Scientist: The target is a putative PIN family toxin from an archaeal toxin-antitoxin system: MNTETNPDVVLDTNVLVSAALSDGPPYEILSLAEERRIISVTSQPILAELRDVLTRDRLPFTDEQVTDLTAKVSTMSRVIDPDISLTVIDADPDDDKILETAVAGDVEYIVSGDAHLRDLTTHAGIEIYSPTQFLEEIPV

The starting binder is a nanobody: QVQLQESGGGLVQAGGSLRLSCAASGNIYGLDIMGWYRQAPGKEREFVAAIDDDGSTFYADSVKGRFTISRDNAKNTVYLQMNSLKPEDTAVYYCASILNDYWGQGTQVTVSS

Structure prediction before any mutation:
């Protein structure tokens, strides 16, 4: 557990994508990470998923916008490579990378818009919030 | 699995309004960013609008100021209010989960001069 006042947080891919689309709560949380008010913890699997989602035909991002966002997230975050086979974590297979990163990073929070993850509320001592809940509950 | 069903399409004169609905059913967890897309005959499908679980919205430049996306979580329904319609808005409109591969079957919107 981080003993400093700036919490370690994993931002789910959906939060990162929403932050690119509009300036609502996910955008505000990304701004907090840019300002070092929270410490973003991420991993290569999450960065790879972010890149994949941003380049899909259904989203109107240019190659430059994809590159700029993924570089920003990578450079502002503590990037870890989970070196654990998380046989104890068995959530949604599509979300395993989020939980694996959070456990391996020993973070305090996960922020996700995914109802499946949020319905867990906590996992391995890590609290899971929606973007709006995070902004309401965590004084910054 | 999730099923998405669009409704509200039809024929309308230029300058008119329509409201599209997208009802989601089935196993609905995982649907955090919803969107509207459209496809005119002979053209590629294009993005129209998106809304996330927190209610934040994003619009294609071609519809900004004329279209409004909204959602009613109690009804598991997403809406697209289309005002000041133009003939170039004529297309089949699709509802989709942006992060997942769930699509509706589409509803036709035809805007006449």
């Amino acid at each position: 557990m981080n003993t400093e006042t700036n919490p370690d947080v994993v931002l789910d891919t959906n939060v990162l994508v929403s932050a690119a689309l509009s300036d609502g709560p996910p955008y505000e949380i990304l701004s907090l990470a840019e300002e070092r008010r929270i410490i973003s913890v991420t991993s290569q699997p999450i960065l790879a998923e972010l890149r994949d989602v941003l380049t899909r035909d259904r989203l109107p991002f240019t190659d430059e916008q994809v590159t700029d966002l993924t570089a920003k997230v990578s450079t502002m975050s503590r990037v870890i490579d989970p070196d654990i086979s998380l046989t104890v974590i068995d959530a949604d297979p599509d979300d395993d990378k989020i939980l694996e990163t959070a456990v391996a990073g020993d973070v305090e929070y996960i922020v996700s818009g995914d109802a499946h993850l949020r319905d867990l509320t906590t996992h391995a001592g890590i609290e899971i919030y929606s973007p709006t809940q995070f902004l309401e509950e965590i004084p910054v | 699995q999730v099923q998405l069903q669009e409704s509200g399409g039809g024929l309308v004169q230029a300058g008119g309004s329509l409201r599209l609905s997208c009802a989601a059913s089935g196993n609905i967890y995982g649907l955090d960013i919803m969107g509207w897309y459209r496809q005119a005959p002979g053209k590629e499908r294009e993005f129209v609008a998106a809304i996330d679980d927190d209610g934040s919205t994003f619009y294609a430049d071609s519809v900004k100021g004329r279209f409004t996306i909204s959602r009613d979580n109690a009804k598991n329904t997403v809406y697209l209010q289309m005002n000041s319609l133009k003939p170039e808005d004529t297309a089949v409109y699709y509802c989709a989960s942006i992060l997942n591969d769930y699509w509706g079957q589409g509803t036709q919107v035809t805007v006449s001069s």

Where does it sit?

Colleague: The structures and binding effects here are all computed predictions, not experimental results. Numbering is sequential along each chain, with no antibody scheme. The binder's CDR1 loop meets target Asn14, Val17 and the stretch from Gly113 to His116. CDR2 reaches target Leu21, Pro60, Arg118, Pro131 and Thr132. CDR3 lies against target Asn14, Val53 and the loop around Arg58, which binder framework residues Tyr37 and Phe47 also touch.

Scientist: What happens with Gly30Tyr, Ile33His and Phe58Leu together?

Colleague: In CDR1, Gly30's backbone hydrogen-bonds to target Asp114 and Ile33 rests on target Val17. In CDR2, Phe58 covers target Leu21 and Pro60. Predicted affinity falls sharply, and the variant has no reliable pose, so no single edit can be blamed.

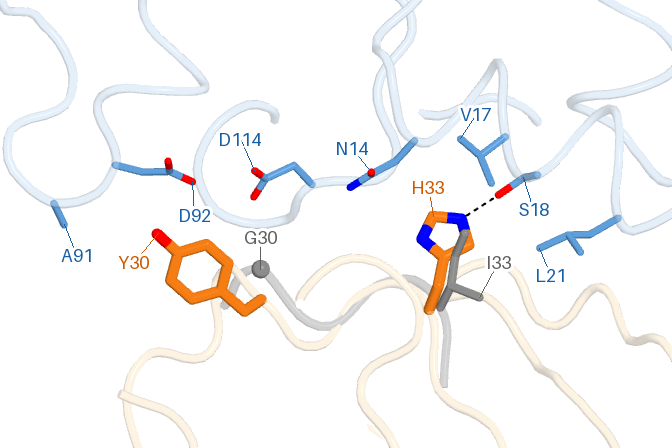
Ile33His and Gly30Tyr near target Val17 and Asp114, with old side chains gray, new ones orange and target residues blue. Each close-up shows one of several predicted models, with close polar atoms joined by dashes; the discussion ignores those that don't recur across predictions.

Scientist: And Phe58Trp alone, on the starting design?

Colleague: This enlarges the ring lying against target Leu21 and Pro60. It is predicted to impair binding greatly. No dependable pose emerges, so excess bulk is only a possible explanation.

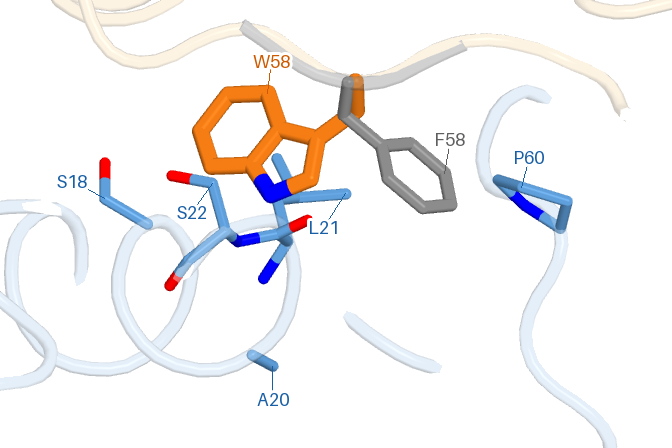
Phe58Trp laid onto the earlier design's pose, beside target Leu21, Ser22 and Pro60.

Scientist: What about Asp53Ser?

Colleague: This CDR2 aspartate forms a salt bridge with target Arg118. The edit is predicted to improve binding, making this variant the current lead. Serine instead hydrogen-bonds to the backbone of target Gly113. A small neutral group may be cheaper to bury here than a charge.

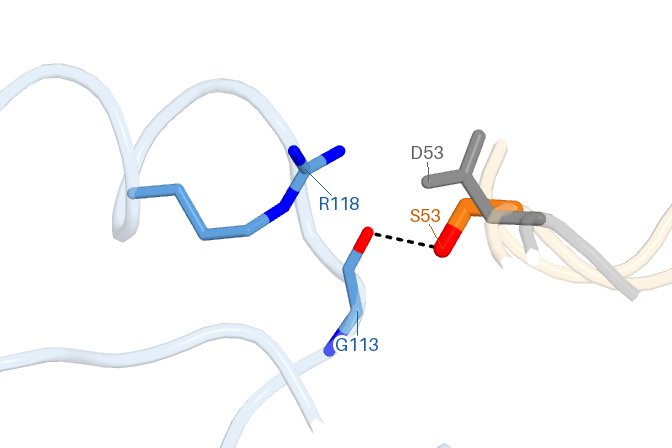
Asp53Ser with target Gly113 and Arg118.

Scientist: How does Leu99Val compare with that lead?

Colleague: Leu99, in CDR3, contacts target Asn14 and Val53, and its backbone bonds to target Arg56. Predicted affinity rises, and the edit joins Asp53Ser in the current lead. Valine keeps those contacts and adds target Val17, suggesting that its compact shape fits better. Elsewhere, binder Asp54 gains target Pro25, binder Asp101 moves from target Arg58 to Arg56, and binder Tyr37 and Ile98 lose hydrogen bonds to Arg58.

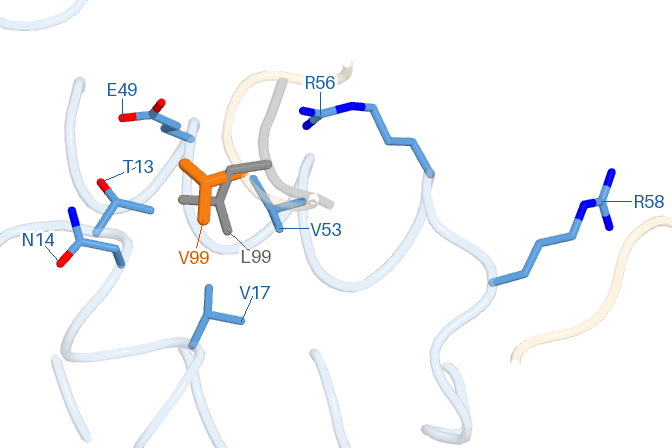
Leu99Val among target Asn14, Val17, Val53 and Arg56.

Scientist: What does Ser53Leu do?

Colleague: In the current lead, Ser53 only grazes target Gly113. Predicted affinity falls steeply. Leucine presses against target Asn14 and Gly113, while binder Asp32 loses its packing against both and binder Ile33 loses Asn14. The larger side chain probably displaces its neighbours.

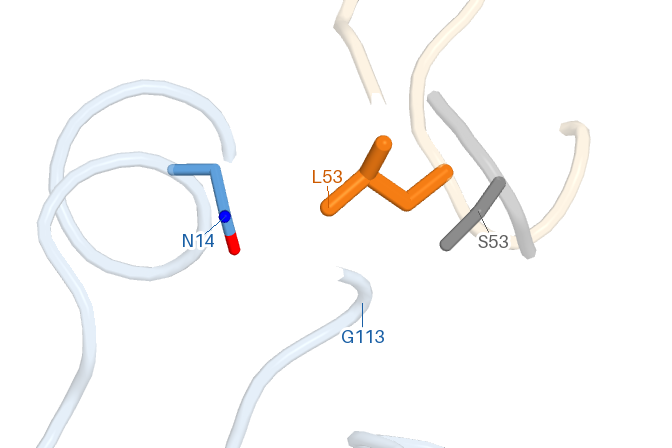
Ser53Leu beside target Asn14 and Gly113.

Scientist: Suppose Asp54Ser, Ile98Phe and Tyr102Phe come together?

Colleague: Asp54, in CDR2, lies against target Pro25 and Pro131 and hydrogen-bonds to Thr132. In CDR3, Ile98 contacts target Leu59 and Arg56, and Tyr102 brushes target Asp94. The set is predicted to impair binding severely. Ser54 makes only faint contact, Phe98 keeps the same partners, and Phe102 has no lasting ones. Losing the Thr132 bond may matter, but that edit isn't isolated.

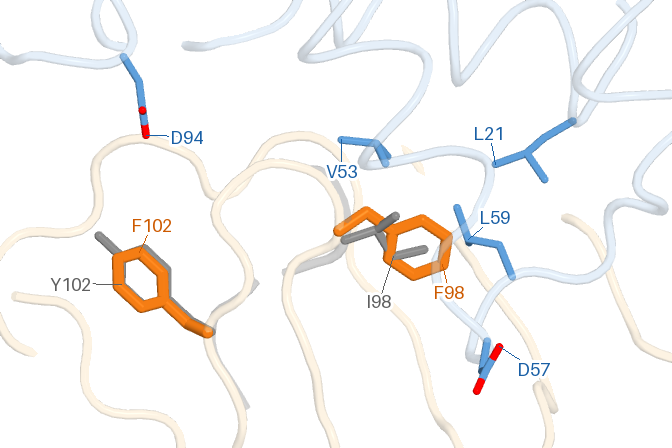
Ile98Phe and Tyr102Phe with target Leu59 and Asp94.

Scientist: And the charge reversal Asp101Arg?

Colleague: Asp101, in CDR3, forms a salt bridge with target Arg56, though it also sits near the negative target Asp57. Predicted affinity falls. Arginine pairs with target Asp52 but lies against Arg56, where repulsion may outweigh the new bridge.

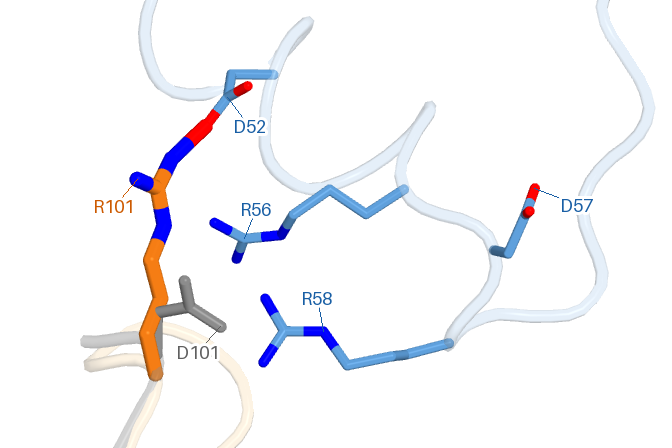
Asp101Arg near target Asp52, Arg56 and Asp57.

Scientist: What of Gly30Asp, Ser56His and Asn100Gln?

Colleague: Gly30 has its backbone bond to target Asp114. Ser56, in CDR2, skims target Ser22, Gly24 and Pro25, and Asn100, in CDR3, skims target Arg56. Predicted affinity falls a long way. His56 takes up target Pro25, which binder Asp54 loses, and neither Asp30 nor Gln100 holds a steady contact. The lost Asp114 bond could contribute, though the effects can't be separated.

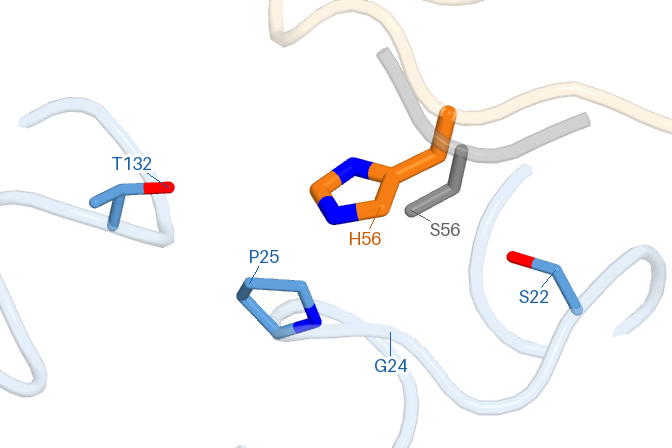
Ser56His with target Ser22, Gly24 and Pro25.

Scientist: How about Tyr29Phe, Asp52Met and Asp101Glu?

Colleague: Tyr29, in CDR1, rests on target Ala115 and His116 and hydrogen-bonds to Asp119. The binder's Asp52, in CDR2, hydrogen-bonds to target Ser18, and its Asp101 pairs with target Arg56. Together the edits are predicted to impair binding greatly. Two remove hydrogen-bonding groups, but without a trustworthy pose the cause stays open.

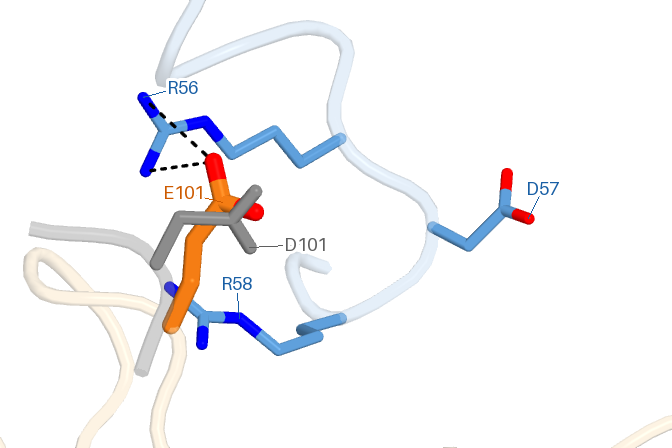
Asp101Glu beside target Arg56, Asp57 and Arg58.

Scientist: And Asp52Glu by itself?

Colleague: That lengthens the acid bonded to target Ser18 by one carbon. Predicted affinity falls sharply, and the binder can't be placed with confidence. Since the charge is unchanged, this spot probably depends on aspartate's shorter reach.

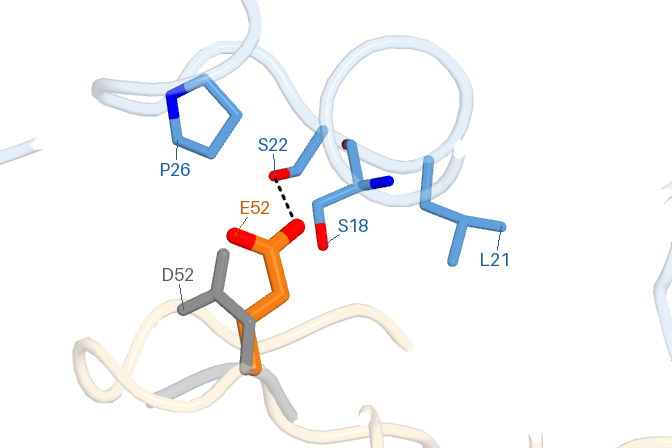
Asp52Glu with target Ser18, Leu21 and Ser22.

Scientist: What comes of Asp54Phe, Ser56Pro and Ile98Val?

Colleague: Asp54 holds target Thr132, Pro25 and Pro131, Ser56 lightly touches the target around Gly24, and Ile98 meets target Leu59 and Arg56. There is a large fall in predicted affinity. Phe54 contacts target Ser18, Pro26 and Pro131 without the Thr132 bond, Pro56 meets target Ser22, and Val98 keeps its partners. The pose shifts, costing binder Tyr29 and Asp32 some packing while binder Leu31 gains contacts, so the combination may disturb the wider fit.

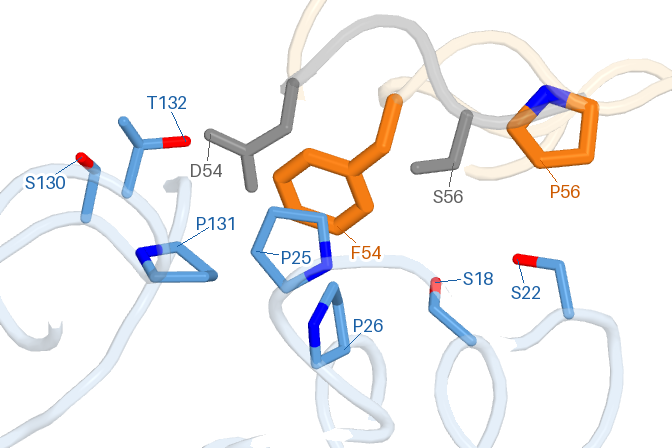
Asp54Phe and Ser56Pro among target Ser18, Ser22, Pro26 and Pro131.

Scientist: What about Tyr29His, Gly30Ala and Asp54Gln?

Colleague: The old residues hydrogen-bond to target Asp119, Asp114 and Thr132, respectively. Predicted affinity is essentially unchanged, and the current lead stays. His29 keeps tyrosine's partners and adds backbone bonds with target Ala115 and His116. Gln54 still bonds to Thr132, but Ala30 loses the Asp114 bond. Gains and losses may cancel.

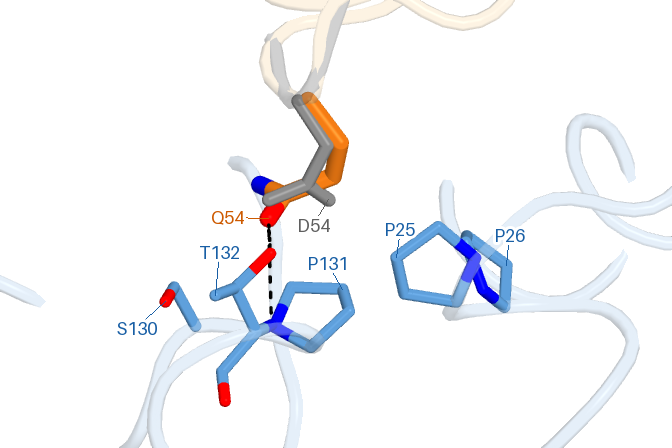
Asp54Gln with target Pro25, Pro131 and Thr132.

Scientist: How does Phe58Trp fare now that Ser53 and Val99 are present?

Colleague: Phe58 still covers target Leu21 and Pro60. The edit is again predicted to impair binding severely. Tryptophan hydrogen-bonds to target Leu21 and Ser22 and reaches Ser18, but leaves Pro60, and binder Asp52 loses its packing against Ser18. The new bonds apparently don't repay the disturbed fit.

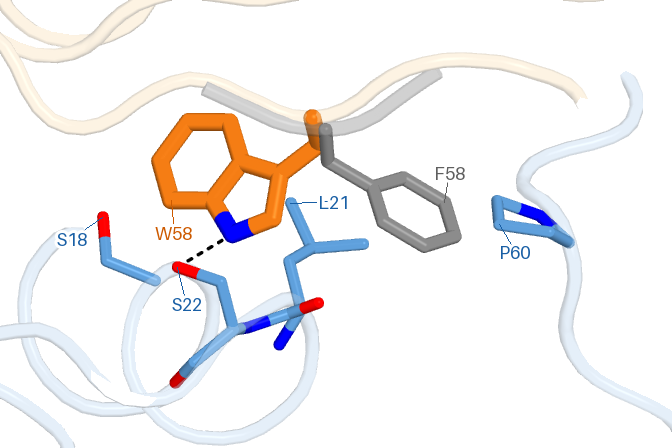
Phe58Trp with target Ser18, Leu21, Ser22 and Pro60.

Scientist: And Tyr29His, Asp54Glu and Asp101Leu?

Colleague: Tyr29 contacts target Ala115, His116 and Asp119, Asp54 contacts target Pro25, Pro131 and Thr132, and Asp101 pairs with target Arg56 near Asp57. This variant is predicted to improve binding, and all three edits enter the current lead. His29 rests on His116, Glu54 meets target Pro26 and Pro131 while keeping the Thr132 bond, and Leu101 lies against target Arg58. The backbone bonds of binder Ile98 and Val99 switch from Arg56 to Arg58, and binder Tyr37 regains its bond there. Removing a negative charge near Asp57 may help that loop settle, but no edit can be credited alone.

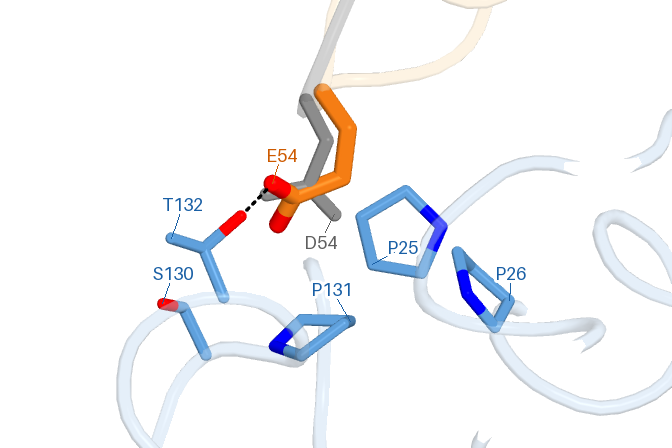
Asp54Glu beside target Pro26, Pro131 and Thr132.

Scientist: What does Ile98Met do to that lead?

Colleague: Ile98 sits against target Leu59, with its backbone bonded to target Arg58. Predicted affinity falls steeply. Methionine keeps both and adds packing against Arg58, but binder Phe47 loses Leu59 and binder Ser53 loses its bond to target Gly113. The local contacts don't explain so large a fall, though isoleucine's stiffer shape may support its surroundings.

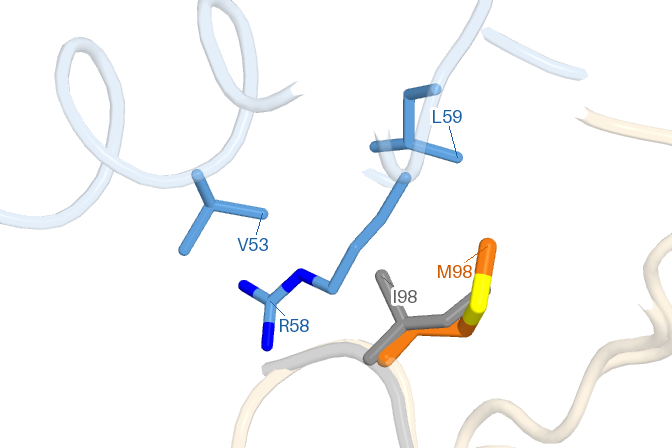
Ile98Met with target Val53, Arg58 and Leu59.

Scientist: And Val99Gln?

Colleague: Val99 nestles among target Thr13, Asn14 and Val53. The edit is predicted to impair binding. Glutamine keeps Asn14 and hydrogen-bonds to target Glu49, but loses the other packing and the backbone bond to target Arg58. As the comparison with leucine also suggests, a compact nonpolar group seems to fit best.

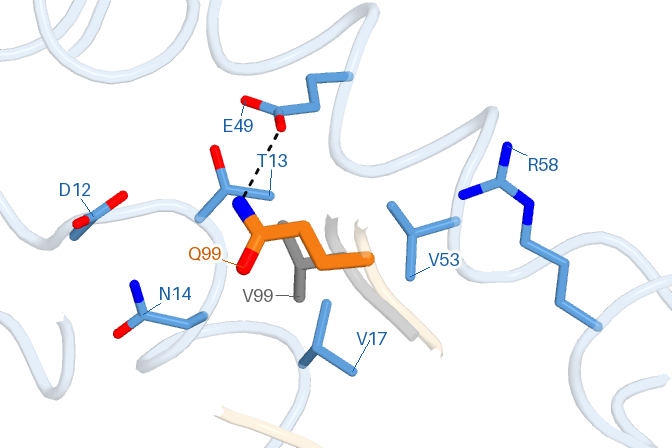
Val99Gln among target Thr13, Asn14, Glu49 and Val53.

Scientist: What about Ser56Thr?

Colleague: Ser56 just brushes target Ser22, Gly24 and Pro25. With threonine, predicted affinity falls. The same light contacts remain, so they offer no explanation.

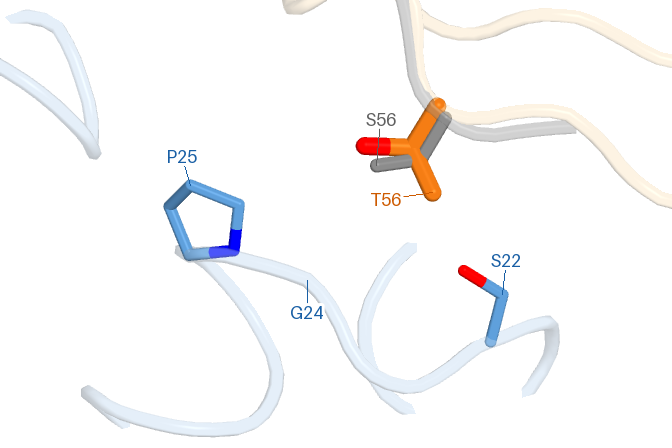
Ser56Thr near target Ser22, Gly24 and Pro25.

Scientist: How does Asp32Gln fare?

Colleague: Asp32, in CDR1, hydrogen-bonds to target Asn14 and lies against it and Gly113. Predicted affinity holds about level, so the edit isn't kept. Glutamine retains that packing and bonds instead to target Asp12 and the Gly113 backbone, while binder Ser53 loses its Gly113 bond. It looks like an even trade.

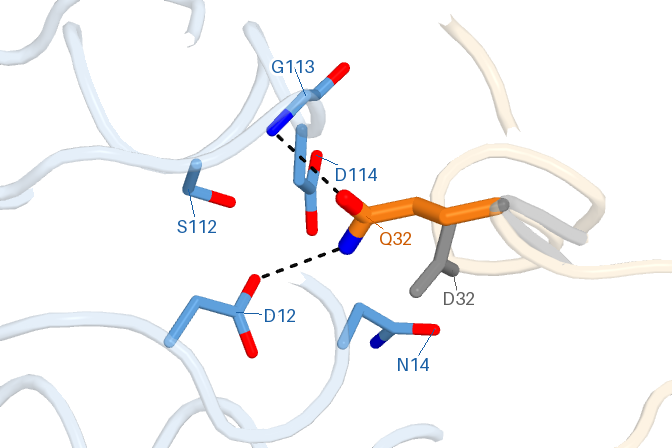
Asp32Gln with target Asp12, Asn14 and Gly113.

Scientist: Which design comes out best overall?

Colleague: The one carrying Tyr29His, Asp53Ser, Asp54Glu, Leu99Val and Asp101Leu. It is predicted to bind far better than the start, with a confidently modelled interface. Its sequence is: QVQLQESGGGLVQAGGSLRLSCAASGNIHGLDIMGWYRQAPGKEREFVAAIDSEGSTFYADSVKGRFTISRDNAKNTVYLQMNSLKPEDTAVYYCASIVNLYWGQGTQVTVSS

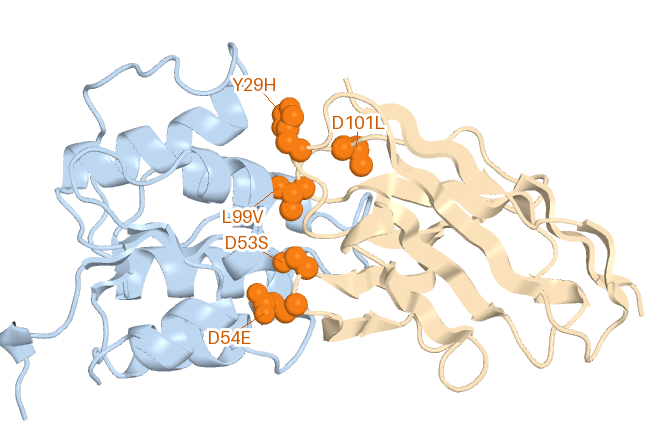
The whole final complex, with the target pale blue, the binder pale orange and side chains that differ from the start as orange spheres.

Scientist: So what does this target want from a binder?

Colleague: Around target Val53 and the Arg58 loop, the predictions favor well-fitted nonpolar side chains on the binder: compact Val99, Ile98 and, as part of a combined change, Leu101. Binder Tyr37 and the CDR3 backbone supply hydrogen bonds to that loop, while binder Phe47 and Phe58 cover target Leu59, Pro60 and Leu21.

Elsewhere they favor polar groups of suitable length. That means a short acid at binder position 52 for target Ser18, a small neutral residue at 53 for target Gly113, and a side chain at 54 that can hydrogen-bond to target Thr132. Binder position 32 accepts aspartate or glutamine against target Asn14, and 29 appears to accept tyrosine or histidine against target His116. Binder Ile33 stays against target Val17.

In the binder, they disfavor glutamate at 52, leucine at 53, threonine at 56, tryptophan at 58, methionine at 98, glutamine at 99 and arginine at 101. Several of these add contacts yet lower predicted affinity, so weigh each new contact against what the residue and its neighbours give up.